Fitting a nanobody to a DUF2487 family protein

A tyrosine sits on a helix of our target, a DUF2487 family protein from Bacillaceae, offering a binder both an aromatic ring and a hydroxyl group. Nearby are a positively charged loop and several hydrophobic side chains. Every structure and outcome here comes from computation, with nothing measured at the bench.

The target: MKWTTSHIDTYLNAKEYVDTAIIPLIPIEWRSDLKGKVSMAEFTTLIVEELERQFKGRVFQILPFTYLSEESEEERVARLKKWDQHLYSGGFKHVVYITADGEWKKVEKELPDMLIWLPSLSLENMDESYAKEIIGQQMKQLLPLITNKWQEEPQEREI

The starting nanobody: QVQLVESGGGSAQPGGSLRLSCAVSGSNDEIIIVGWFRQAPGKQRELVARISSSGGDINYADSVKGRFTISRDNGWNTVYLQSNSLKPEDSAVYYCNVLRDDDDKDLGKLYWGQGTQVTVSS

In silico complex, binder last:
Amino acid sequence: MKWTTSHIDTYLNAKEYVDTAIIPLIPIEWRSDLKGKVSMAEFTTLIVEELERQFKGRVFQILPFTYLSEESEEERVARLKKWDQHLYSGGFKHVVYITADGEWKKVEKELPDMLIWLPSLSLENMDESYAKEIIGQQMKQLLPLITNKWQEEPQEREI
Amino acid sequence: QVQLVESGGGSAQPGGSLRLSCAVSGSNDEIIIVGWFRQAPGKQRELVARISSSGGDINYADSVKGRFTISRDNGWNTVYLQSNSLKPEDSAVYYCNVLRDDDDKDLGKLYWGQGTQVTVSS
Repeated sequence: MKWTTSHIDTYLNAKEYVDTAIIPLIPIEWRSDLKGKVSMAEFTTLIVEELERQFKGRVFQILPFTYLSEESEEERVARLKKWDQHLYSGGFKHVVYITADGEWKKVEKELPDMLIWLPSLSLENMDESYAKEIIGQQMKQLLPLITNKWQEEPQEREI
Repeated sequence: QVQLVESGGGSAQPGGSLRLSCAVSGSNDEIIIVGWFRQAPGKQRELVARISSSGGDINYADSVKGRFTISRDNGWNTVYLQSNSLKPEDSAVYYCNVLRDDDDKDLGKLYWGQGTQVTVSS
């Protein structure tokens, strides 16, 4: 399911199927490495889109969680916990955070649910068939992580 | 046009078994997921089991894990729920549901069967 008017009626009629939210974590930094940050966002977006396509009927692709580089680790984690609690209260049993920003690995243990970090690859000037191959290789690694999570007990939250 | 017809409901003793069937008419290439739901009087509808057409997502409600098995034939013409070790708490109307992709834009449509009654004596 996606954040669109065309999908929302189906979701509302089939909420029991859709128990997993995917949240892309995307940094915004204008002062340094802007091209690297744009590439990171583009790669993360393509990964999340393909995960939603692979797991249609169970996964909801949420809008990106965006943050500025000046935001402290504590502030980011606190805001993300509020998003997670909101989604959990809305009926999601699993929340998967997907990012190419390695700084999230420092706080992984503080997150309410699963973090997936991937090193970003620049897709600039890459032909479509090669880009599809790169994304396909990432899916071979990611799909088992998600299916194994679904076989485990959901992470508990306070309501 | 997709039509769903459930069968195989009825009465059982505790510890007994029933095999529920869902006959699916229509194109099977567009099926995303098939689910079995149940609803007892005065209770909310519960998803009992699901199976994805991509083959990787088979899941069960905790209340039926190890007792119920969802399966399908090779052509997705029939989806089954093998219901073993039945308990009085399993008494409900069981519904088959299909989420289908009816266009190239990832839009899903939901189709429901009429339901089949399962009654497990106390």

Numbering is sequential along each chain, with no antibody scheme. That tyrosine is the target's Y17, and several nanobody residues begin clustered around it. Each mutant edits the nanobody and is compared with the best design so far.

Is predicted binding enhanced by I32L and V34L in CDR1, together with K105V in CDR3?

Result: No, it is diminished. Originally I32 rests against target K56, while V34 and K105 only graze target Y17 and H7. The mutant has no reliable pose, so its contacts cannot tell us which edit hurts.

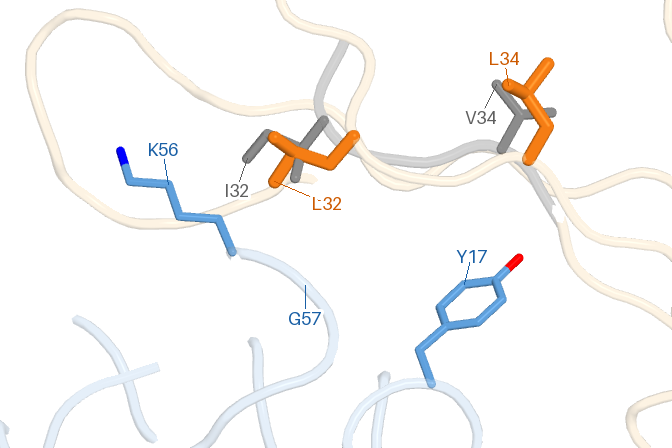
I32L and V34L near target Y17, K56 and G57, with old side chains in gray, new ones in orange and target residues in blue. The close-ups each come from a single predicted structure, whose polar contacts are dashed; the text follows the consensus of the predictions, so the two can differ.

Is I33F, in CDR1, predicted to improve on the best design so far?

Result: No, it is a step backward. The isoleucine lies against target Y17, and with phenylalanine the model cannot place the nanobody confidently. A rigid ring may be too bulky here.

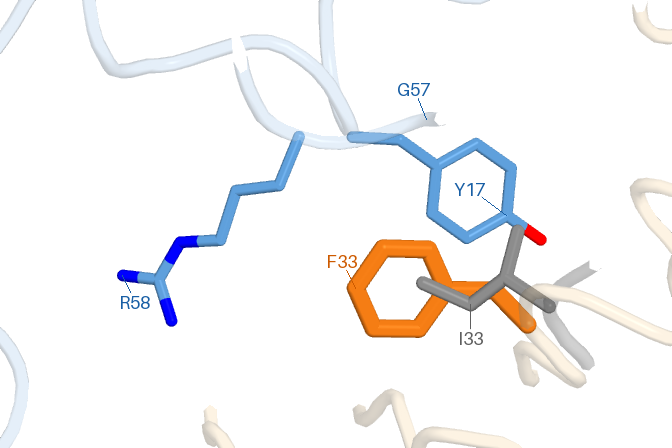
I33F with target Y17, G57 and R58.

Would R50Y and D57I, both in CDR2, be worth keeping?

Result: Yes, predicted binding improves, and both carry forward. R50 hydrogen bonds to the backbone of target Y17 and touches Y17 and R58, but puts its positive charge beside that target arginine. Y50 preserves those contacts and trades the repulsion for a hydrogen bond to R58.

Meanwhile, position 57 gives up a salt bridge with target R58, and the isoleucine adds target F55 to an existing contact with W150. Charge relief and hydrophobic packing could both contribute, though this mutant cannot separate them.

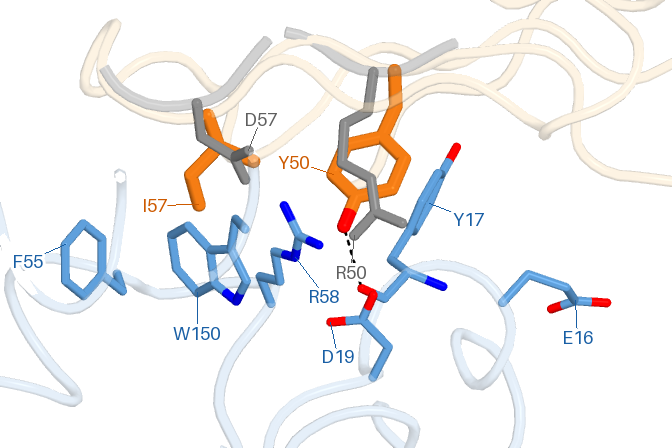
R50Y and D57I with target E16, Y17, D19, F55, R58 and W150.

Does G35D, in CDR1, gain or lose predicted affinity?

Result: It loses a great deal. The glycine sits at the edge of target Y17, and the aspartate mutant yields no trustworthy pose. There is probably little room for a side chain, especially a charged one that is costly to bury.

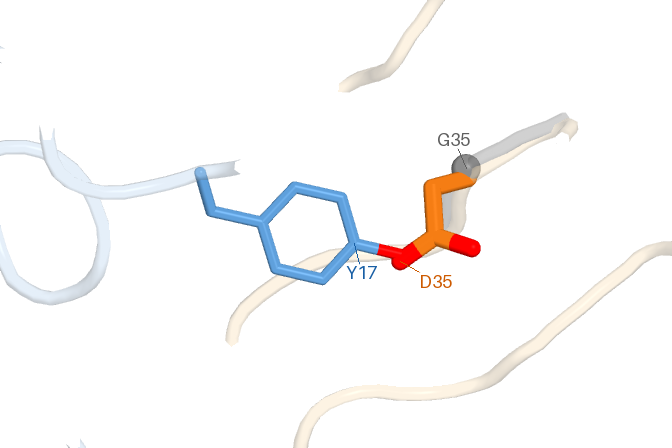
G35D beside target Y17, with the mutant laid onto the earlier design's pose.

Does D106L, in CDR3, enhance predicted binding?

Result: No, it diminishes it. In this comparison the aspartate just brushes target H7, and the leucine does little more against S6 and H7. The larger hydrophobic group finds no real packing, but such faint contacts do not explain the decline.

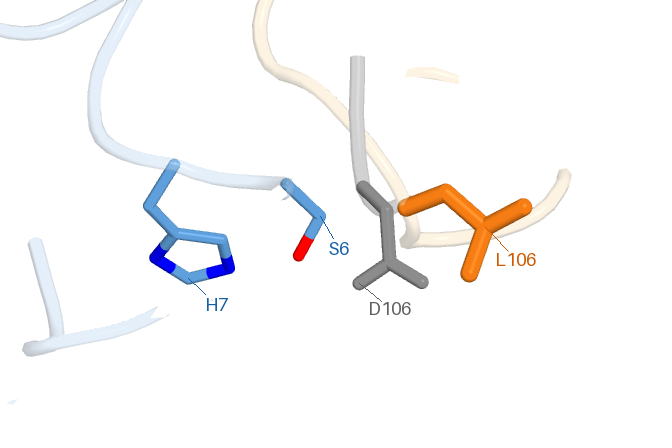
D106L with target S6 and H7.

Is S52M, in CDR2, a predicted improvement?

Result: Yes, a large one, and it joins the best design so far. The serine has no stable contact with the target, whereas methionine reaches its F55 and R58. The nanobody's I57 also picks up target T147. A long, flexible, nonpolar side chain seems to fill space that serine leaves empty, between an aromatic ring and an arginine.

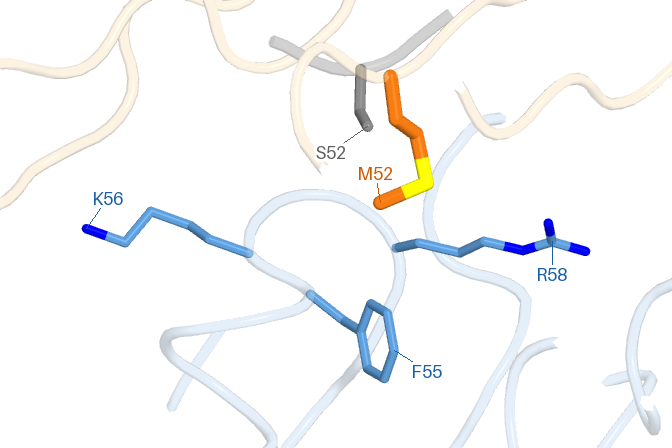
S52M with target F55, K56 and R58.

Are I57F in CDR2 and L110Q in CDR3 worth adopting?

Result: No, predicted binding declines. Phenylalanine meets the same target residues as isoleucine: F55, T147 and W150. L110 lies against target N13 and A14, while glutamine keeps the A14 contact and hydrogen bonds to the N13 backbone. New contacts appear elsewhere too, including a hydrogen bond from nanobody N59 to target D19. The contacts leave this loss unexplained, and either edit could be responsible.

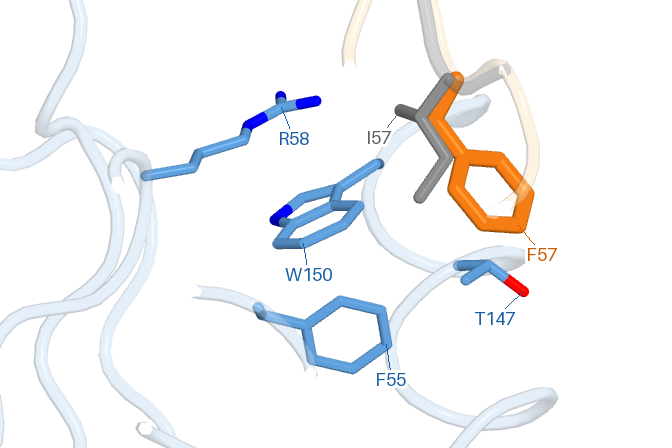
I57F with target F55, R58, T147 and W150.

With Y50T in CDR2 and D106N in CDR3, is predicted affinity gained or lost?

Result: It is lost. Threonine still touches target Y17, but lacks the tyrosine's hydrogen bonds to the Y17 backbone and to R58, along with its packing against R58. D106, modelled here in a salt bridge with target K56, becomes an asparagine with no lasting partner. The shorter reach at position 50 is a plausible cause, although both edits remove interactions.

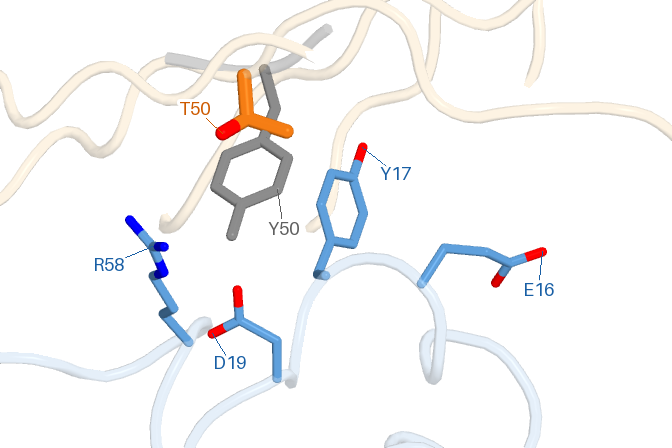
Y50T with target E16, Y17, D19 and R58.

Is predicted binding enhanced by I32L in CDR1 plus M52D in CDR2?

Result: No, it is greatly diminished. Leucine leans on target K56 just as isoleucine does. Aspartate, however, loses the methionine's hold on target F55 and R58, and nearby nanobody S54 drops its hydrogen bond to the target Q54 backbone. This fits the earlier sign that position 52 needs nonpolar reach, even beside an arginine, though I32L may share the blame.

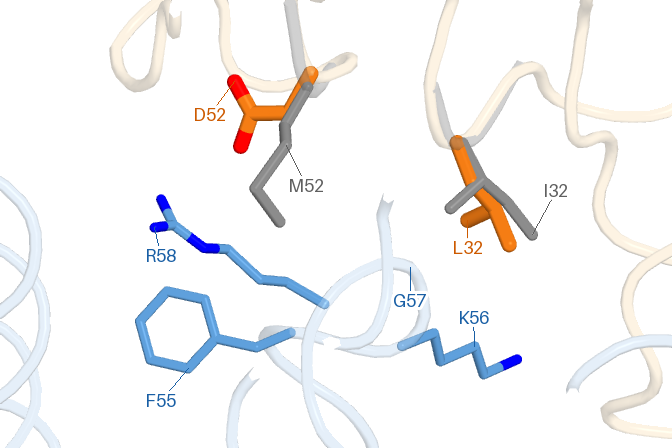
I32L and M52D with target F55, K56, G57 and R58.

Is G35S, in CDR1, predicted to beat the best design so far?

Result: No, it is a big step backward. Here the glycine hydrogen bonds to target Y17 through its backbone. Serine makes its own hydrogen bond and presses against Y17, but nanobody L47 and N97 stop packing against that tyrosine, even as L99 gains contact. Taken with G35D, this suggests that even a small side chain disturbs the way Y17 is seated.

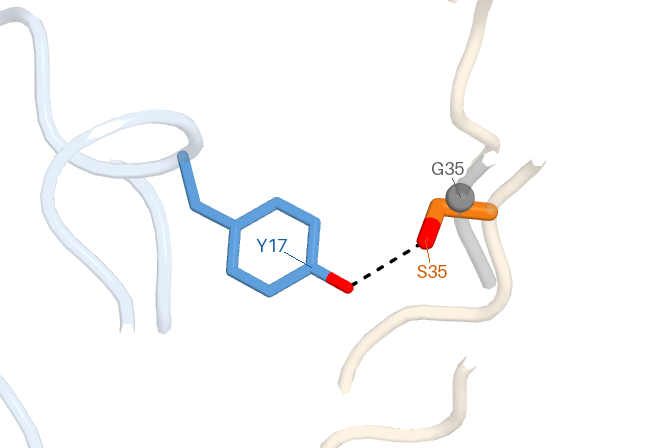
G35S with target Y17.

Would G55Y in CDR2, with G108A and L110T in CDR3, be worth keeping?

Result: Yes, predicted binding improves, and all three stay. Where glycine makes no consistent contact, the nanobody's new Y55 hydrogen bonds to target Q54 and lies against target F55 and L143. A108 retains the backbone hydrogen bond to target T10, and T110 covers target N13 and A14 as leucine does.

Elsewhere, nanobody N97 and L99 gain contacts with target Y17, and the backbone of nanobody K105 bonds to target K56. The new tyrosine is the most visible addition, with a ring and hydroxyl suited to a partly polar patch, but the credit belongs to the trio.

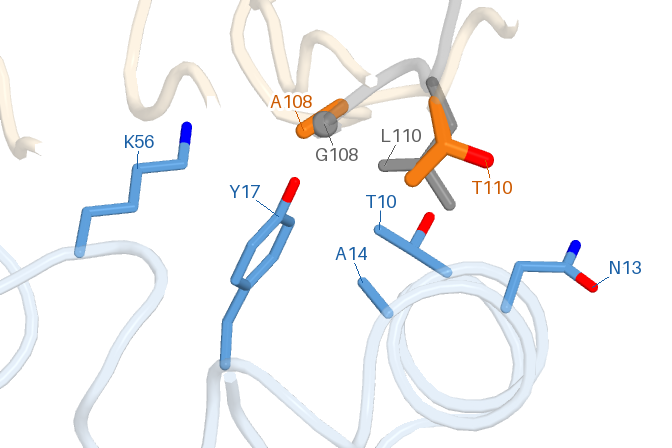
L110T and G108A with target T10, N13, A14, Y17 and K56.

Do A108T and T110L, both in CDR3, bring a predicted gain or loss of affinity?

Result: A loss. T108 keeps the backbone bond to target T10 and adds contact with target K56, while the restored leucine again meets target N13 and A14. Farther away, nanobody Y50 and N97 each lose a hydrogen bond to target Y17. The added bulk may shift the nanobody, though neither edit is tested alone.

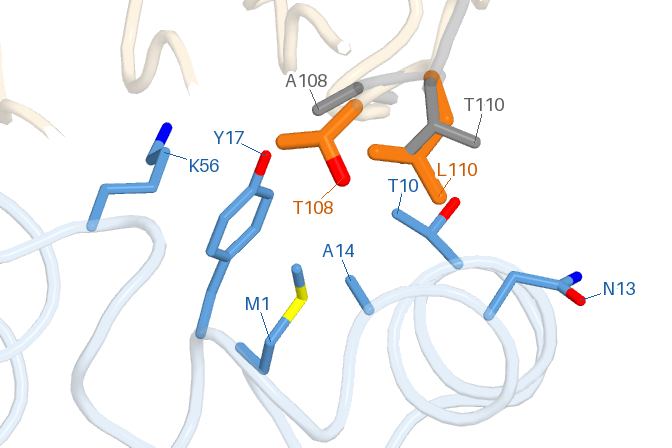
T110L and A108T with target M1, T10, N13, A14, Y17 and K56.

On this updated background, does I33F in CDR1 enhance predicted binding?

Result: No, it diminishes it sharply. Isoleucine touches target Y17 and G57, and phenylalanine extends to R58 as well. But nanobody Y50 loses both its packing against R58 and its bond to the Y17 backbone, and nanobody L47 loses Y17. The ring appears to gain contacts by displacing its neighbors, which would also fit its earlier setback.

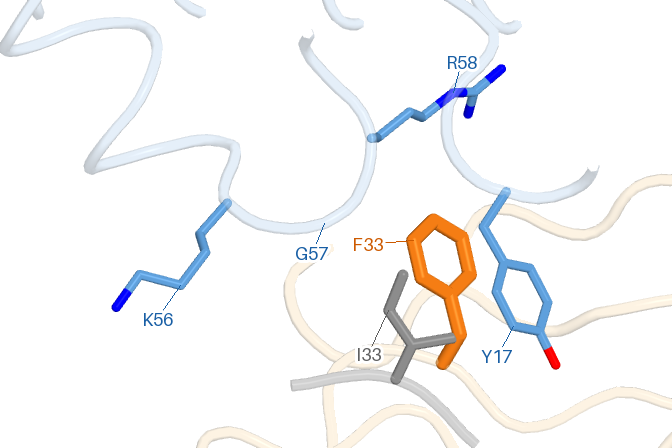
I33F with target Y17, K56, G57 and R58.

Is D106G, in CDR3, predicted to be an improvement?

Result: No, it is roughly equal, so D106 stays. The aspartate's backbone bond to target H7 disappears, as does the one from nanobody K105 to target K56, and glycine only skims K56. The partners of D106 vary between models, suggesting a loosely held spot that can spare its side chain, although it does not welcome leucine.

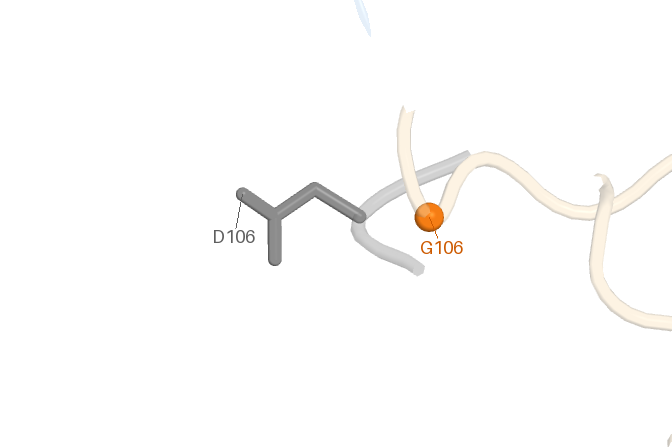
D106G, with no target residue close enough to be drawn.

Would N97I, at the base of CDR3, be worth adopting?

Result: No, predicted binding declines steeply. The asparagine packs against target Y17 and hydrogen bonds to it through both backbone and side chain. With isoleucine, no dependable pose emerges. A branched hydrocarbon cannot replace the amide's hydrogen bonding and may also crowd the tyrosine.

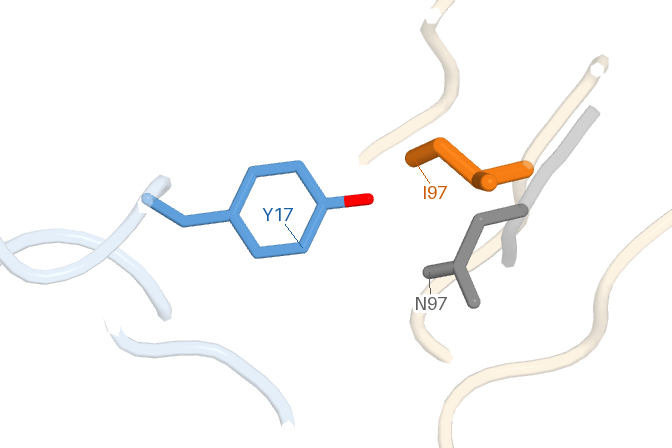
N97I with target Y17.

Does pairing N97D with L99I, both in CDR3, gain or lose predicted affinity?

Result: It loses heavily. Aspartate keeps a side-chain hydrogen bond and packing with target Y17, but the backbone bond goes. Isoleucine touches Y17 as leucine does, while nanobody L47 loses that contact. Together with N97I, this hints that position 97 needs a side chain that is polar yet neutral, though L99I could contribute.

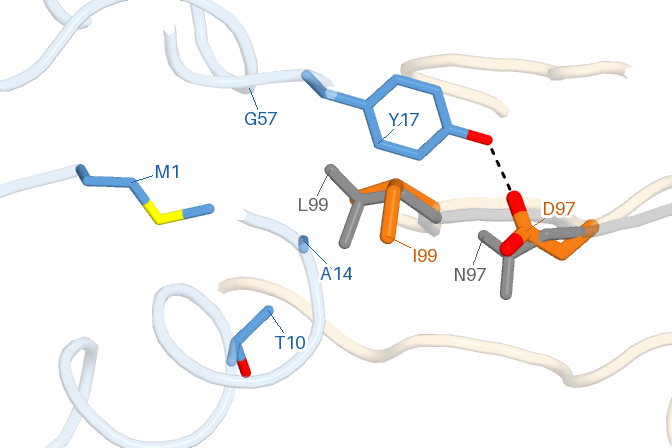
L99I and N97D with target M1, T10, A14, Y17 and G57.

The best design overall carries R50Y, S52M, G55Y, D57I, G108A and L110T. It has a confidently modelled interface and is predicted to bind far better than the starting nanobody.

Its sequence: QVQLVESGGGSAQPGGSLRLSCAVSGSNDEIIIVGWFRQAPGKQRELVAYIMSSYGIINYADSVKGRFTISRDNGWNTVYLQSNSLKPEDSAVYYCNVLRDDDDKDLAKTYWGQGTQVTVSS

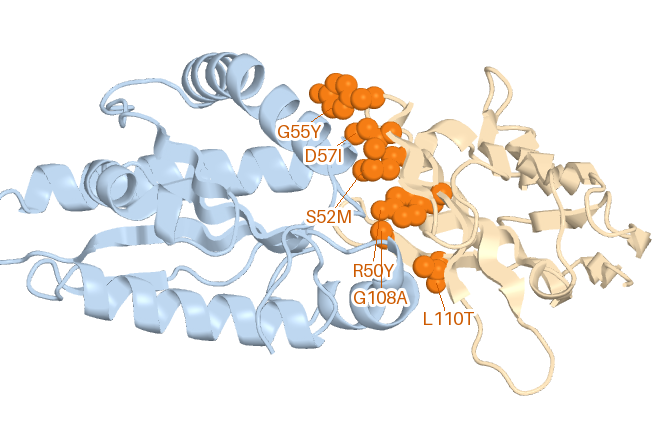
The whole final complex, with the target in pale blue, the nanobody in pale orange and side chains that differ from the start as orange spheres.

So what does this target want? The predictions favor a snug seat for its Y17, formed by nanobody I33, G35, F37, L47, Y50, N97 and L99. Position 35 does best with no side chain, 97 with a neutral amide, and 33 with isoleucine over an aromatic ring. Tyrosine at 50 bridges target Y17 and R58 without bringing a like charge.

They also favor covering target F55, L143, T147 and W150 with CDR2: a long nonpolar side chain at 52, the clearest single gain, alongside tyrosine at 55 and isoleucine at 57. In CDR3, D101 pairs with target K56, modest side chains at 108 and 110 suit the helix bearing target T10, N13 and A14, and aspartate at 106 looks dispensable.

The things to avoid are bulk or negative charge around target Y17, short polar side chains at nanobody position 52, and leucine at 106. Above all, be wary of an edit that adds contacts of its own while loosening its neighbors' hold on the target's tyrosine.